# Designing a Nanobody Against a BrnT Family Toxin: Variant by Variant

A phenylalanine in a loop, with a proline just before it and a serine just after, is the most distinctive feature of the site studied here. The target is a BrnT family toxin from Verrucomicrobiota, and the sequence used may be one domain of it.

Target sequence: MEFDWINSPAGLGDLTPREVEETFEDPFSIRLLPELDDSSDARYFILGRAVSGKLLFTVFWTDGKRYRIIQSRVMTEAEAGFYERKNAELNN

That phenylalanine is F28, between P27 and S29. Around it the site is mixed: greasy side chains such as L32, L33, F60 and L90 lie among charged ones such as R31, D63, K86 and E89. A binder here has to satisfy both kinds.

The binder is a nanobody, a single antibody domain whose three variable loops (CDR1, CDR2 and CDR3) usually do most of the binding. Residues are numbered straight along the chain, not by an antibody scheme.

Starting design: QVQLVETGGGLVQPGGSLRLSCTASGFTFSIFFMTWYRQAPGKQRELVAVITSDGNITNYTDSVRGRFTISRDNTKNMVYLQMNSLKPEDTAVYYCNVFGYESWGQGTQVTVSS

Structure prediction before any mutation:
Amino acid sequence: MEFDWINSPAGLGDLTPREVEETFEDPFSIRLLPELDDSSDARYFILGRAVSGKLLFTVFWTDGKRYRIIQSRVMTEAEAGFYERKNAELNN
Amino acid sequence: QVQLVETGGGLVQPGGSLRLSCTASGFTFSIFFMTWYRQAPGKQRELVAVITSDGNITNYTDSVRGRFTISRDNTKNMVYLQMNSLKPEDTAVYYCNVFGYESWGQGTQVTVSS
């Protein structure tokens, strides 16, 4: 997994690139297609937990080998609830 | 356009085996966690198995652990569910999906009957 940070960190706010990369290593991460778009939009979403425990929502592009982070932020309450609910399904 | 097509269901005796297949298209398959769900008549759809994008981590609901195996082939955009030691309570329509998504295909019927 290789990250392209050429345009970093404008979309990260106070987050570090390492924190964002950590969420891709989260074995409980949820990687999402755009909900309303079945066309060729190259943007994907990930909900993941950093090592610090931060829950991040990240928008990225990928070709399967290289990843370009477009933006990242802390999850909203709704997103965190979804993340926790889906991971509870894994443990039932 | 995202498409997921399930195949391999059928009628089998208790103790028998089946292998389900799922063909995926319309997205970058290799970066997504994949799942199998099932829905028995009159019941809610339940998660059966999940596999990480690289295939290295799997998990299962307790009722199938040790009997079912999820696997994937990222070169063919395929997900599999090997079902061994089948029981009548495994009778259901089986669906594959991207983990976290609520859009469902037609599924494939598995019937375990003596």
């Amino acid at each position: 997994m290789e990250f392209d940070w050429i345009n970093s960190p404008a979309g990260l706010g106070d987050l570090t690139p390492r924190e964002v990369e950590e969420t891709f290593e989260d074995p409980f991460s949820i990687r999402l297609l755009p909900e309303l778009d079945d066309s060729s939009d190259a943007r994907y979403f990930i909900l993941g937990r950093a090592v610090s425990g931060k829950l991040l929502f990240t928008v990225f592009w990928t070709d399967g080998k290289r990843y370009r982070i477009i933006q990242s932020r802390v999850m909203t309450e709704a997103e965190a609830g979804f993340y926790e609910r889906k991971n509870a399904e894994l443990n039932n | 356009q995202v498409q997921l097509v399930e195949t391999g269901g059928g009628l089998v005796q208790p103790g028998g085996s089946l292998r389900l297949s799922c063909t995926a298209s319309g997205f970058t398959f290799s970066i997504f966690f994949m799942t199998w769900y099932r829905q028995a008549p009159g019941k809610q759809r339940e998660l059966v198995a999940v596999i990480t994008s690289d295939g290295n981590i799997t998990n299962y609901t307790d009722s199938v652990r040790g009997r079912f195996t999820i696997s994937r082939d990222n070169t063919k955009n395929m997900v599999y569910l090997q079902m061994n030691s089948l029981k009548p309570e495994d009778t259901a329509v089986y669906y594959c999906n991207v983990f976290g998504y609520e859009s469902w295909g037609q599924g494939t019927q598995v019937t375990v009957s003596s």

Every structure and every outcome below is computed, not measured in a laboratory. The model cannot place the starting design on the target with confidence, so what its side chains touch is unknown. Each variant is made from the running best, which at first is this starting design.

## 1. F99Y

The mutation F99Y falls in CDR3 and adds a hydroxyl to an aromatic ring. What F99 touches is not known, because the running best has no reliable pose. The variant is predicted to bind more weakly, and the running best stays. The new pose is no clearer. Perhaps the added polar group is unwelcome where a plain ring is preferred.

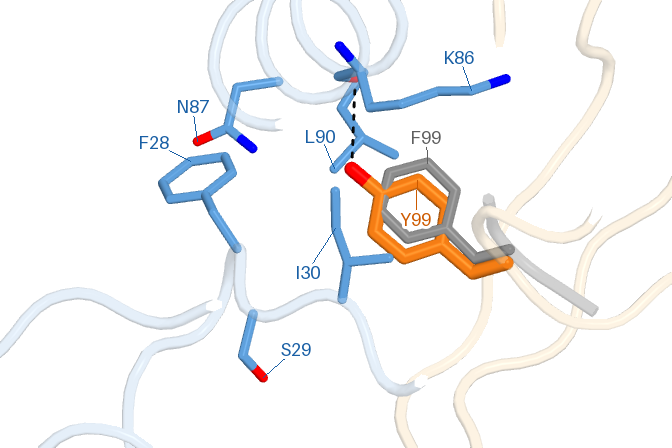
Close-up of F99Y, old side chain gray, new one orange, and target residues F28, S29, I30, K86, N87 and L90 blue. Dashes in these pictures mark polar contacts in a single prediction; the description keeps to bonds found in a majority of the models.

## 2. F33I

F33I, in CDR1, trades an aromatic side chain for a smaller, branched one that is still nonpolar. The contacts of F33 are unresolved too. This mutation is predicted to be harmless: the variant comes out level with the running best, which is kept. Both side chains are hydrophobic, which may be why little changes.

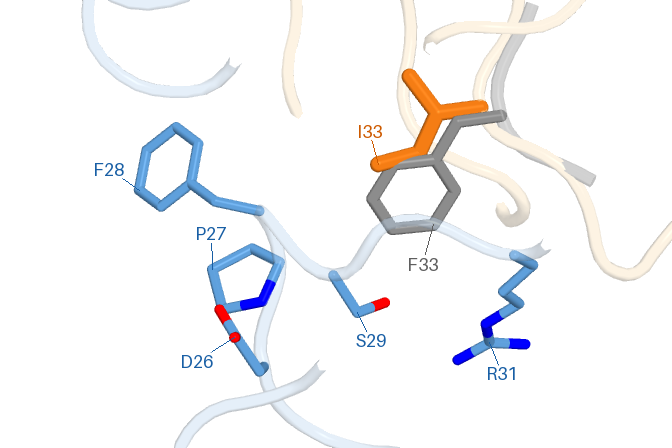
Close-up of F33I with target residues D26, P27, F28, S29 and R31.

## 3. I31Q and F99Q

Two mutations arrive together, I31Q in CDR1 and F99Q in CDR3. Each replaces a hydrophobic side chain with a polar amide, and neither original residue has a known partner. Together they are expected to reduce affinity, so the running best is unchanged. Losing two greasy side chains at once is a plausible cause, but the pair cannot tell us how much each one costs.

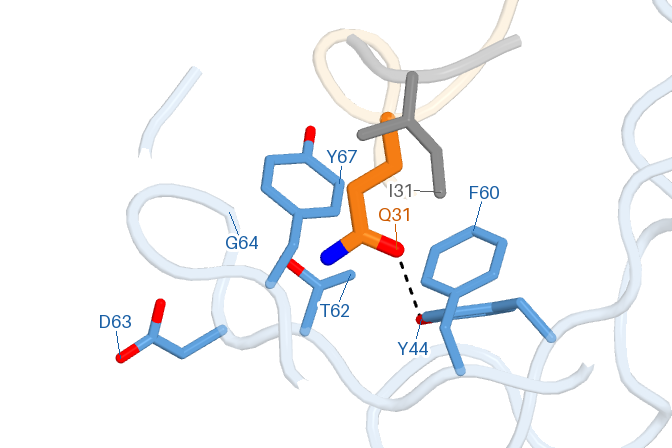
Close-up of I31Q with target residues Y44, F60, T62, D63, G64 and Y67.

## 4. I31V and F32R

This variant trims I31 to valine and turns its neighbor F32 into arginine, both in CDR1. I31V is a small change; F32R swaps an aromatic ring for a long, positively charged chain. The pair is predicted to be damaging, and it is not carried forward. The arginine looks like the more drastic change, but nothing here separates the two.

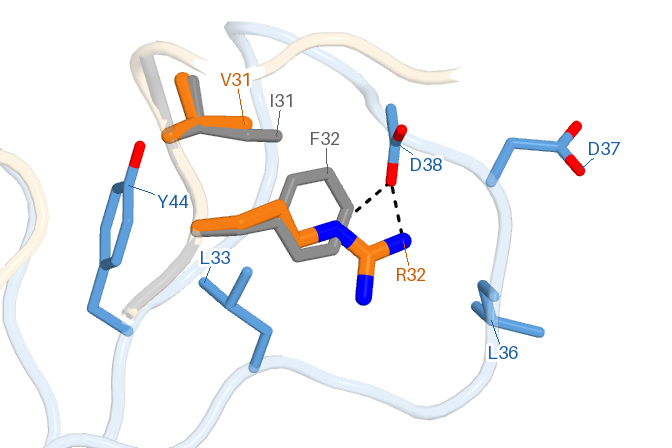
Close-up of F32R and I31V, the old binder laid onto the new pose, with target residues L33, L36, D37, D38 and Y44.

## 5. Y101I

In CDR3, Y101I removes an aromatic ring together with its hydroxyl. No contact can be assigned to Y101 yet. The variant is predicted to bind more weakly than the running best, which stays in place. Isoleucine keeps some hydrophobic surface but cannot hydrogen-bond through its side chain, and that may be part of the cost.

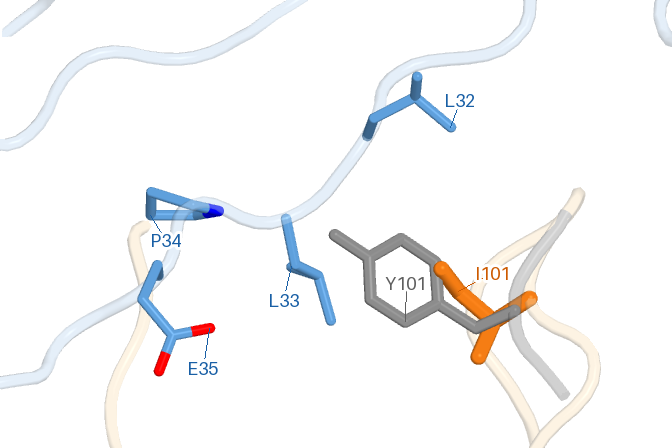
Close-up of Y101I with target residues L32, L33, P34 and E35.

## 6. F27S and F32Y

Both mutations are in CDR1. F27S replaces a large aromatic with a small polar residue, while F32Y keeps the ring and adds a hydroxyl. The combination is expected to reduce affinity, and the running best survives. With no dependable pose before or after, the contacts do not say which mutation matters.

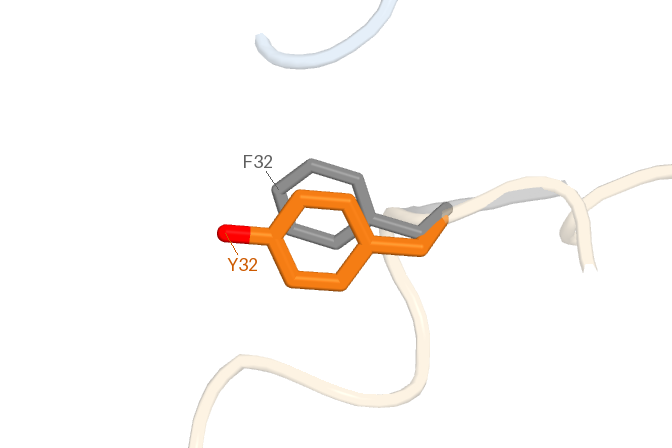
Close-up of F32Y, the old binder laid onto the new pose, with no target residue close enough to be drawn.

## 7. N59M

N59M, at the far end of CDR2, exchanges a polar amide for a longer, flexible, mostly nonpolar chain. It is predicted to be tolerated: there is no real change, and the running best is retained. Without a trustworthy pose, the reason stays open.

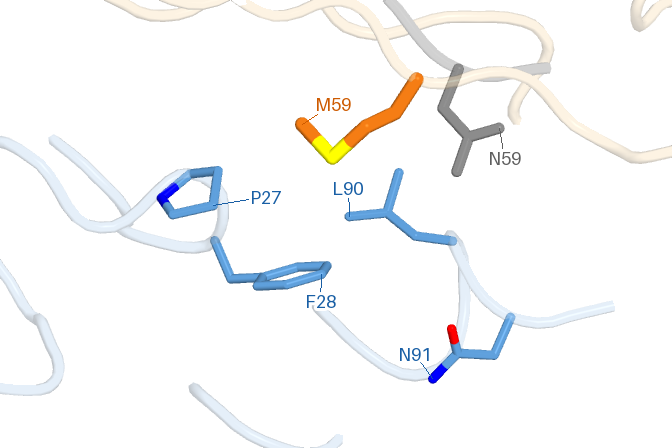
Close-up of N59M with target residues P27, F28, L90 and N91.

## 8. I31M

Here I31 is changed alone, to methionine, which is also hydrophobic but unbranched and more flexible. The mutation is predicted to be harmful, and the design reverts to I31. Greasiness is therefore not the whole story at this position; the compact, branched shape of isoleucine may matter as well.

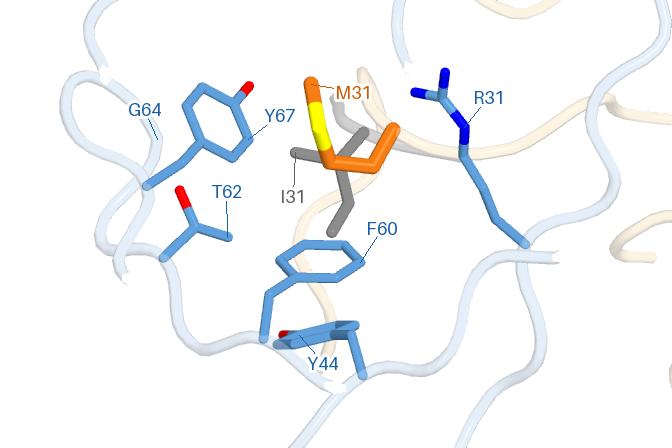
Close-up of I31M with target residues R31, Y44, F60, T62, G64 and Y67.

## 9. V98D

V98D puts a negative charge at the start of CDR3, where there was a small nonpolar side chain. The variant is predicted to be damaging, and V98 is kept. A charge is costly wherever it loses water, which could be the trouble, though no contact is resolved to confirm it.

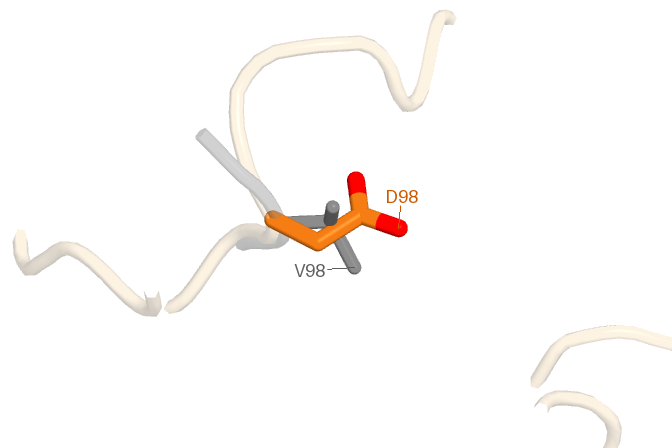
Close-up of V98D, the old binder laid onto the new pose, with no target residue close enough to be drawn.

## 10. F32W

F32W is a single mutation to the largest aromatic side chain. It is expected to reduce affinity, and the running best holds. Tryptophan is still aromatic and hydrophobic, so extra bulk is the natural suspect, as an inference only.

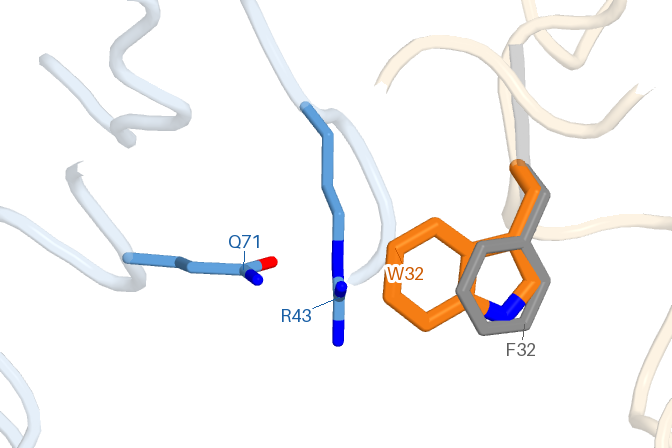
Close-up of F32W, the old binder laid onto the new pose, with target residues R43 and Q71.

## 11. G100S

G100 has no side chain at all, and G100S gives this CDR3 position a small polar one. The variant is predicted to bind more weakly, and the glycine stays. Glycine allows a loop more freedom than any other residue, so even a small addition may disturb its shape.

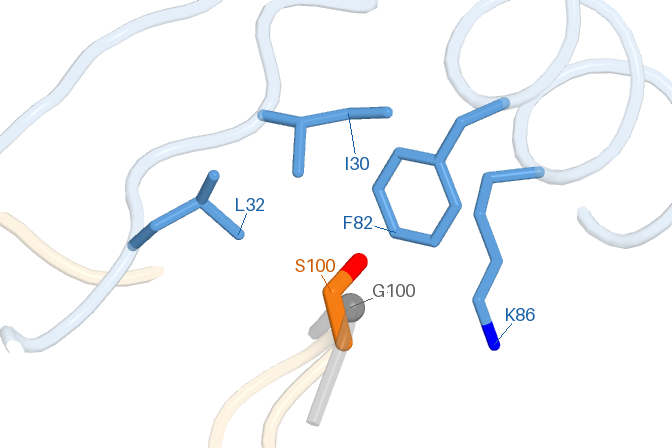
Close-up of G100S with target residues I30, L32, F82 and K86.

## 12. I31Y

I31Y tests a bulky aromatic with a hydroxyl where isoleucine sits. It is predicted to be harmful, and I31 stays in the running best. Size is a likely problem here, and it adds to the impression that this position is selective.

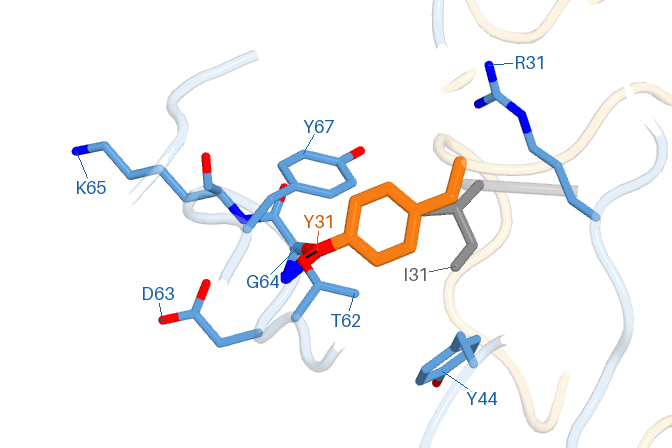
Close-up of I31Y with target residues R31, Y44, T62, D63, G64, K65 and Y67.

## 13. T52I

In CDR2, T52I exchanges a hydroxyl for more hydrocarbon while keeping a branched shape. The mutation is predicted to be harmless, with the variant ranking level with the running best, which is kept. The similar shape of the two residues may explain the indifference.

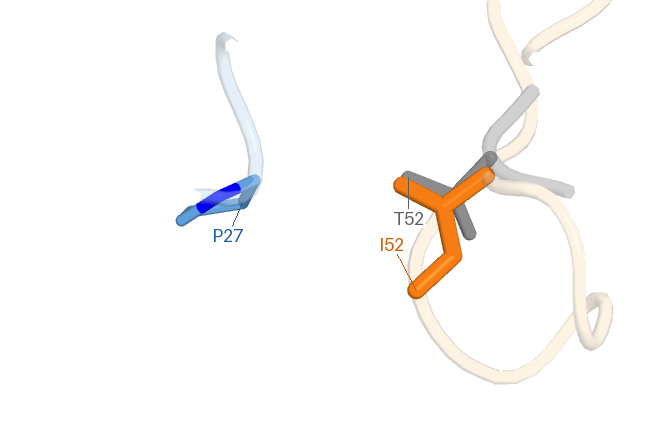
Close-up of T52I with target residue P27.

## 14. S53T and F99Y

S53T adds a methyl group in CDR2, and F99Y returns from the first variant. The pair is expected to reduce affinity, so neither mutation is kept. F99Y alone is already predicted to be harmful, so this result says little about threonine at position 53.

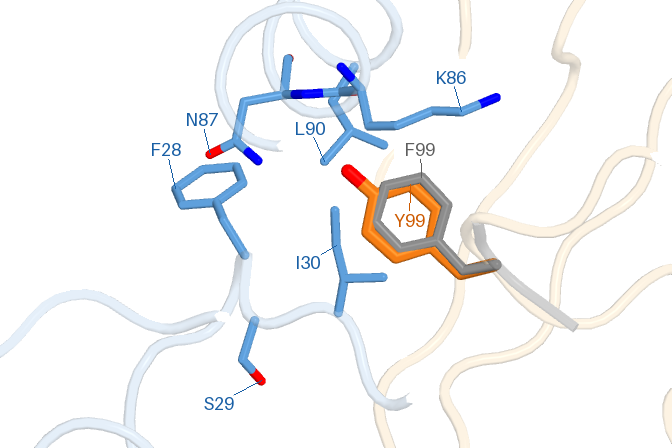
Close-up of F99Y with target residues F28, S29, I30, K86, N87 and L90.

## 15. S53N

S53N replaces the small hydroxyl side chain of S53 with a longer amide. As before, no contacts can be assigned to the serine. The variant is predicted to bind far more tightly, and it becomes the running best. The model now places the binder with confidence, yet N53 itself makes only marginal contact with the target's R31. That contact is too slight to account for so large a gain, whose cause remains unclear.

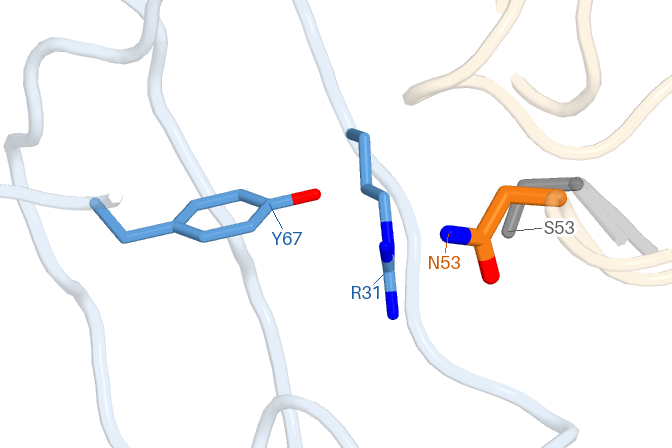
Close-up of S53N with target residues R31 and Y67.

## 16. F32D

With a confident pose in hand, F32 can be seen packing against R31, L32, L33 and Y44 of the target. F32D replaces that ring with a short, negatively charged side chain. It is predicted to be severely damaging, and the running best is unchanged. The confident pose disappears as well. A small charged group is a poor substitute for an aromatic ring among leucines and a tyrosine, which probably explains much of the loss.

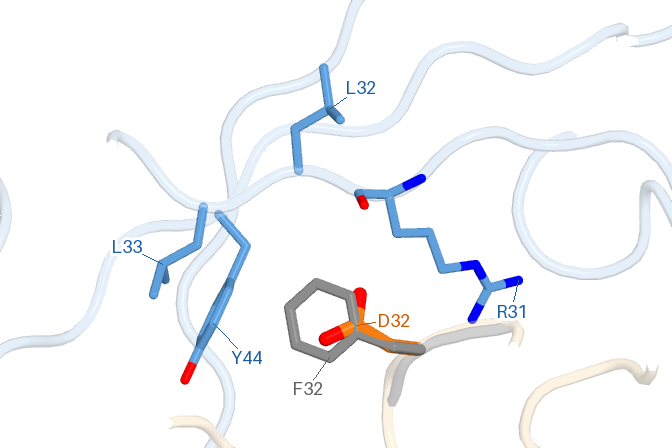
Close-up of F32D, the variant laid onto the earlier design's pose, with target residues R31, L32, L33 and Y44.

## 17. F33N

F33 packs against P27, F28, S29 and R31 of the target. F33N gives up that hydrophobic surface for a compact amide. The mutation is predicted to be advantageous, and the variant becomes the running best. The side chain of N33 now hydrogen-bonds to the backbone of P27 and S29, and the binder's F99 gains contact with F28 and L90. An amide is well suited to pairing with exposed backbone, a likely source of the gain.

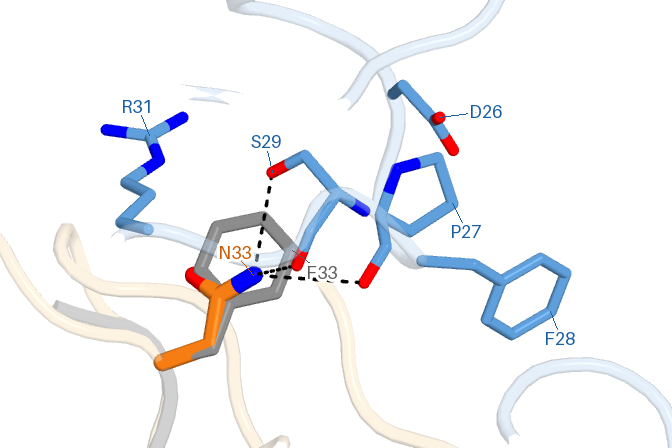
Close-up of F33N with target residues D26, P27, F28, S29 and R31.

## 18. T28L

T28, in CDR1, hydrogen-bonds to the target's Y44. T28L removes the hydroxyl and puts a larger, nonpolar side chain in its place. The variant is expected to enhance affinity, and it is carried forward. L28 now rests against D63 and the bond to Y44 is gone. Losing a hydrogen bond to sit beside an acidic residue is not an obvious improvement, so the contacts leave this result unexplained.

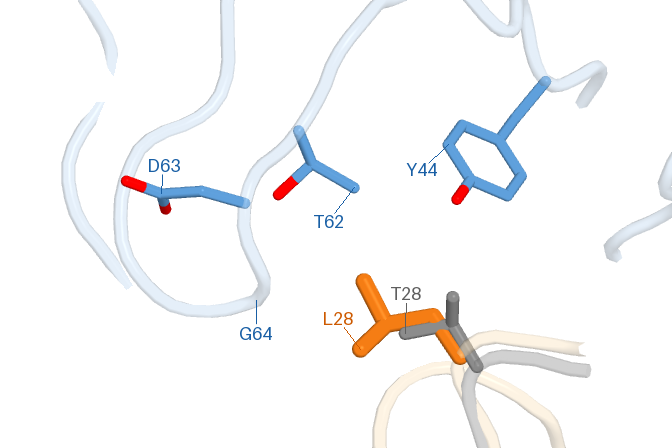
Close-up of T28L with target residues Y44, T62, D63 and G64.

## 19. I57F and Y101R

I57, in CDR2, packs against P27. Y101, in CDR3, packs against L32, and its side chain hydrogen-bonds to the backbone of L33. I57F enlarges the first; Y101R replaces the second with a long, positively charged chain. Together they are predicted to be helpful, and the variant becomes the running best.

F57 now reaches F28 as well as P27, while R101 only grazes L32. Elsewhere, N33 exchanges its bond to the backbone of P27 for one to the side chain of S29, and V50 and N59 lose contact with F28. The wider aromatic contact at position 57 is a plausible benefit, but the two mutations are never separated, so neither can take the credit.

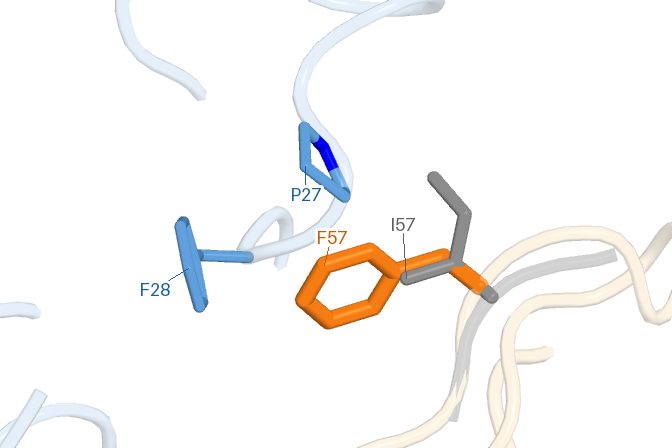
Close-up of I57F with target residues P27 and F28.

## The final design

The last running best is the best design overall. It carries T28L, F33N, S53N, I57F and Y101R, and it is predicted to bind far more tightly than the starting design, with a confidently modelled interface.

Final design: QVQLVETGGGLVQPGGSLRLSCTASGFLFSIFNMTWYRQAPGKQRELVAVITNDGNFTNYTDSVRGRFTISRDNTKNMVYLQMNSLKPEDTAVYYCNVFGRESWGQGTQVTVSS

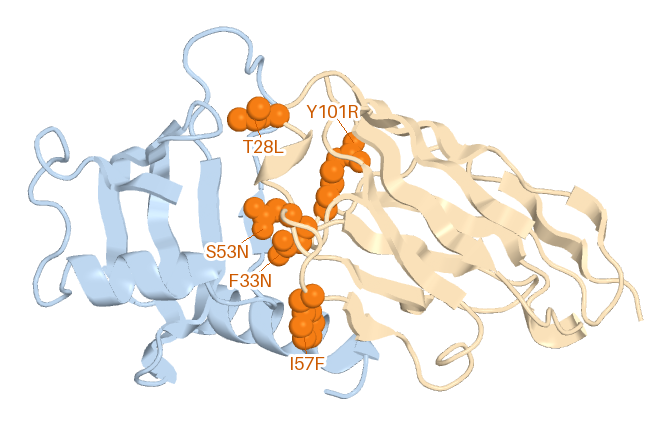
The whole final complex, target pale blue and binder pale orange, with the side chains that differ from the start as orange spheres.

## What this target wants from a binder

The predictions favor a hydrophobic core with a few well-placed polar groups. In CDR1, position 31 favors isoleucine, which packs against Y44, F60 and T62 while its backbone bonds to R31. Methionine and tyrosine each look worse there alone; valine and glutamine fail only in company. Position 32 favors phenylalanine, set against R31, L32, L33 and Y44. Tryptophan and especially aspartate are predicted to hurt, and the pairs containing arginine or tyrosine also do worse.

Position 33 favors a small amide that can bond to S29, both backbone and side chain. Leucine at 28 and asparagine at 53 are favored too, for reasons the contacts do not make clear.

Around F28, the modelled partners are aromatic: F57 against P27 and F28, and F99 against F28, S29, I30 and K86. Adding a hydroxyl to F99 is predicted to cost affinity, while the benefit of F57 is known only alongside Y101R. At position 101, isoleucine looks poor in the starting design, and arginine is untested alone.

Toward the helix, Y37 hydrogen-bonds to K86 and E89, L47 packs against E89 and L90, and V50 and N59 touch L90. None of the first three is varied, so keeping them is the cautious choice. Positions 52 and 59 appear forgiving, though they are tested only before a confident pose exists.

What to avoid, on these predictions, is a charge at 32 or 98, extra bulk at 31 or 32, and any side chain at G100.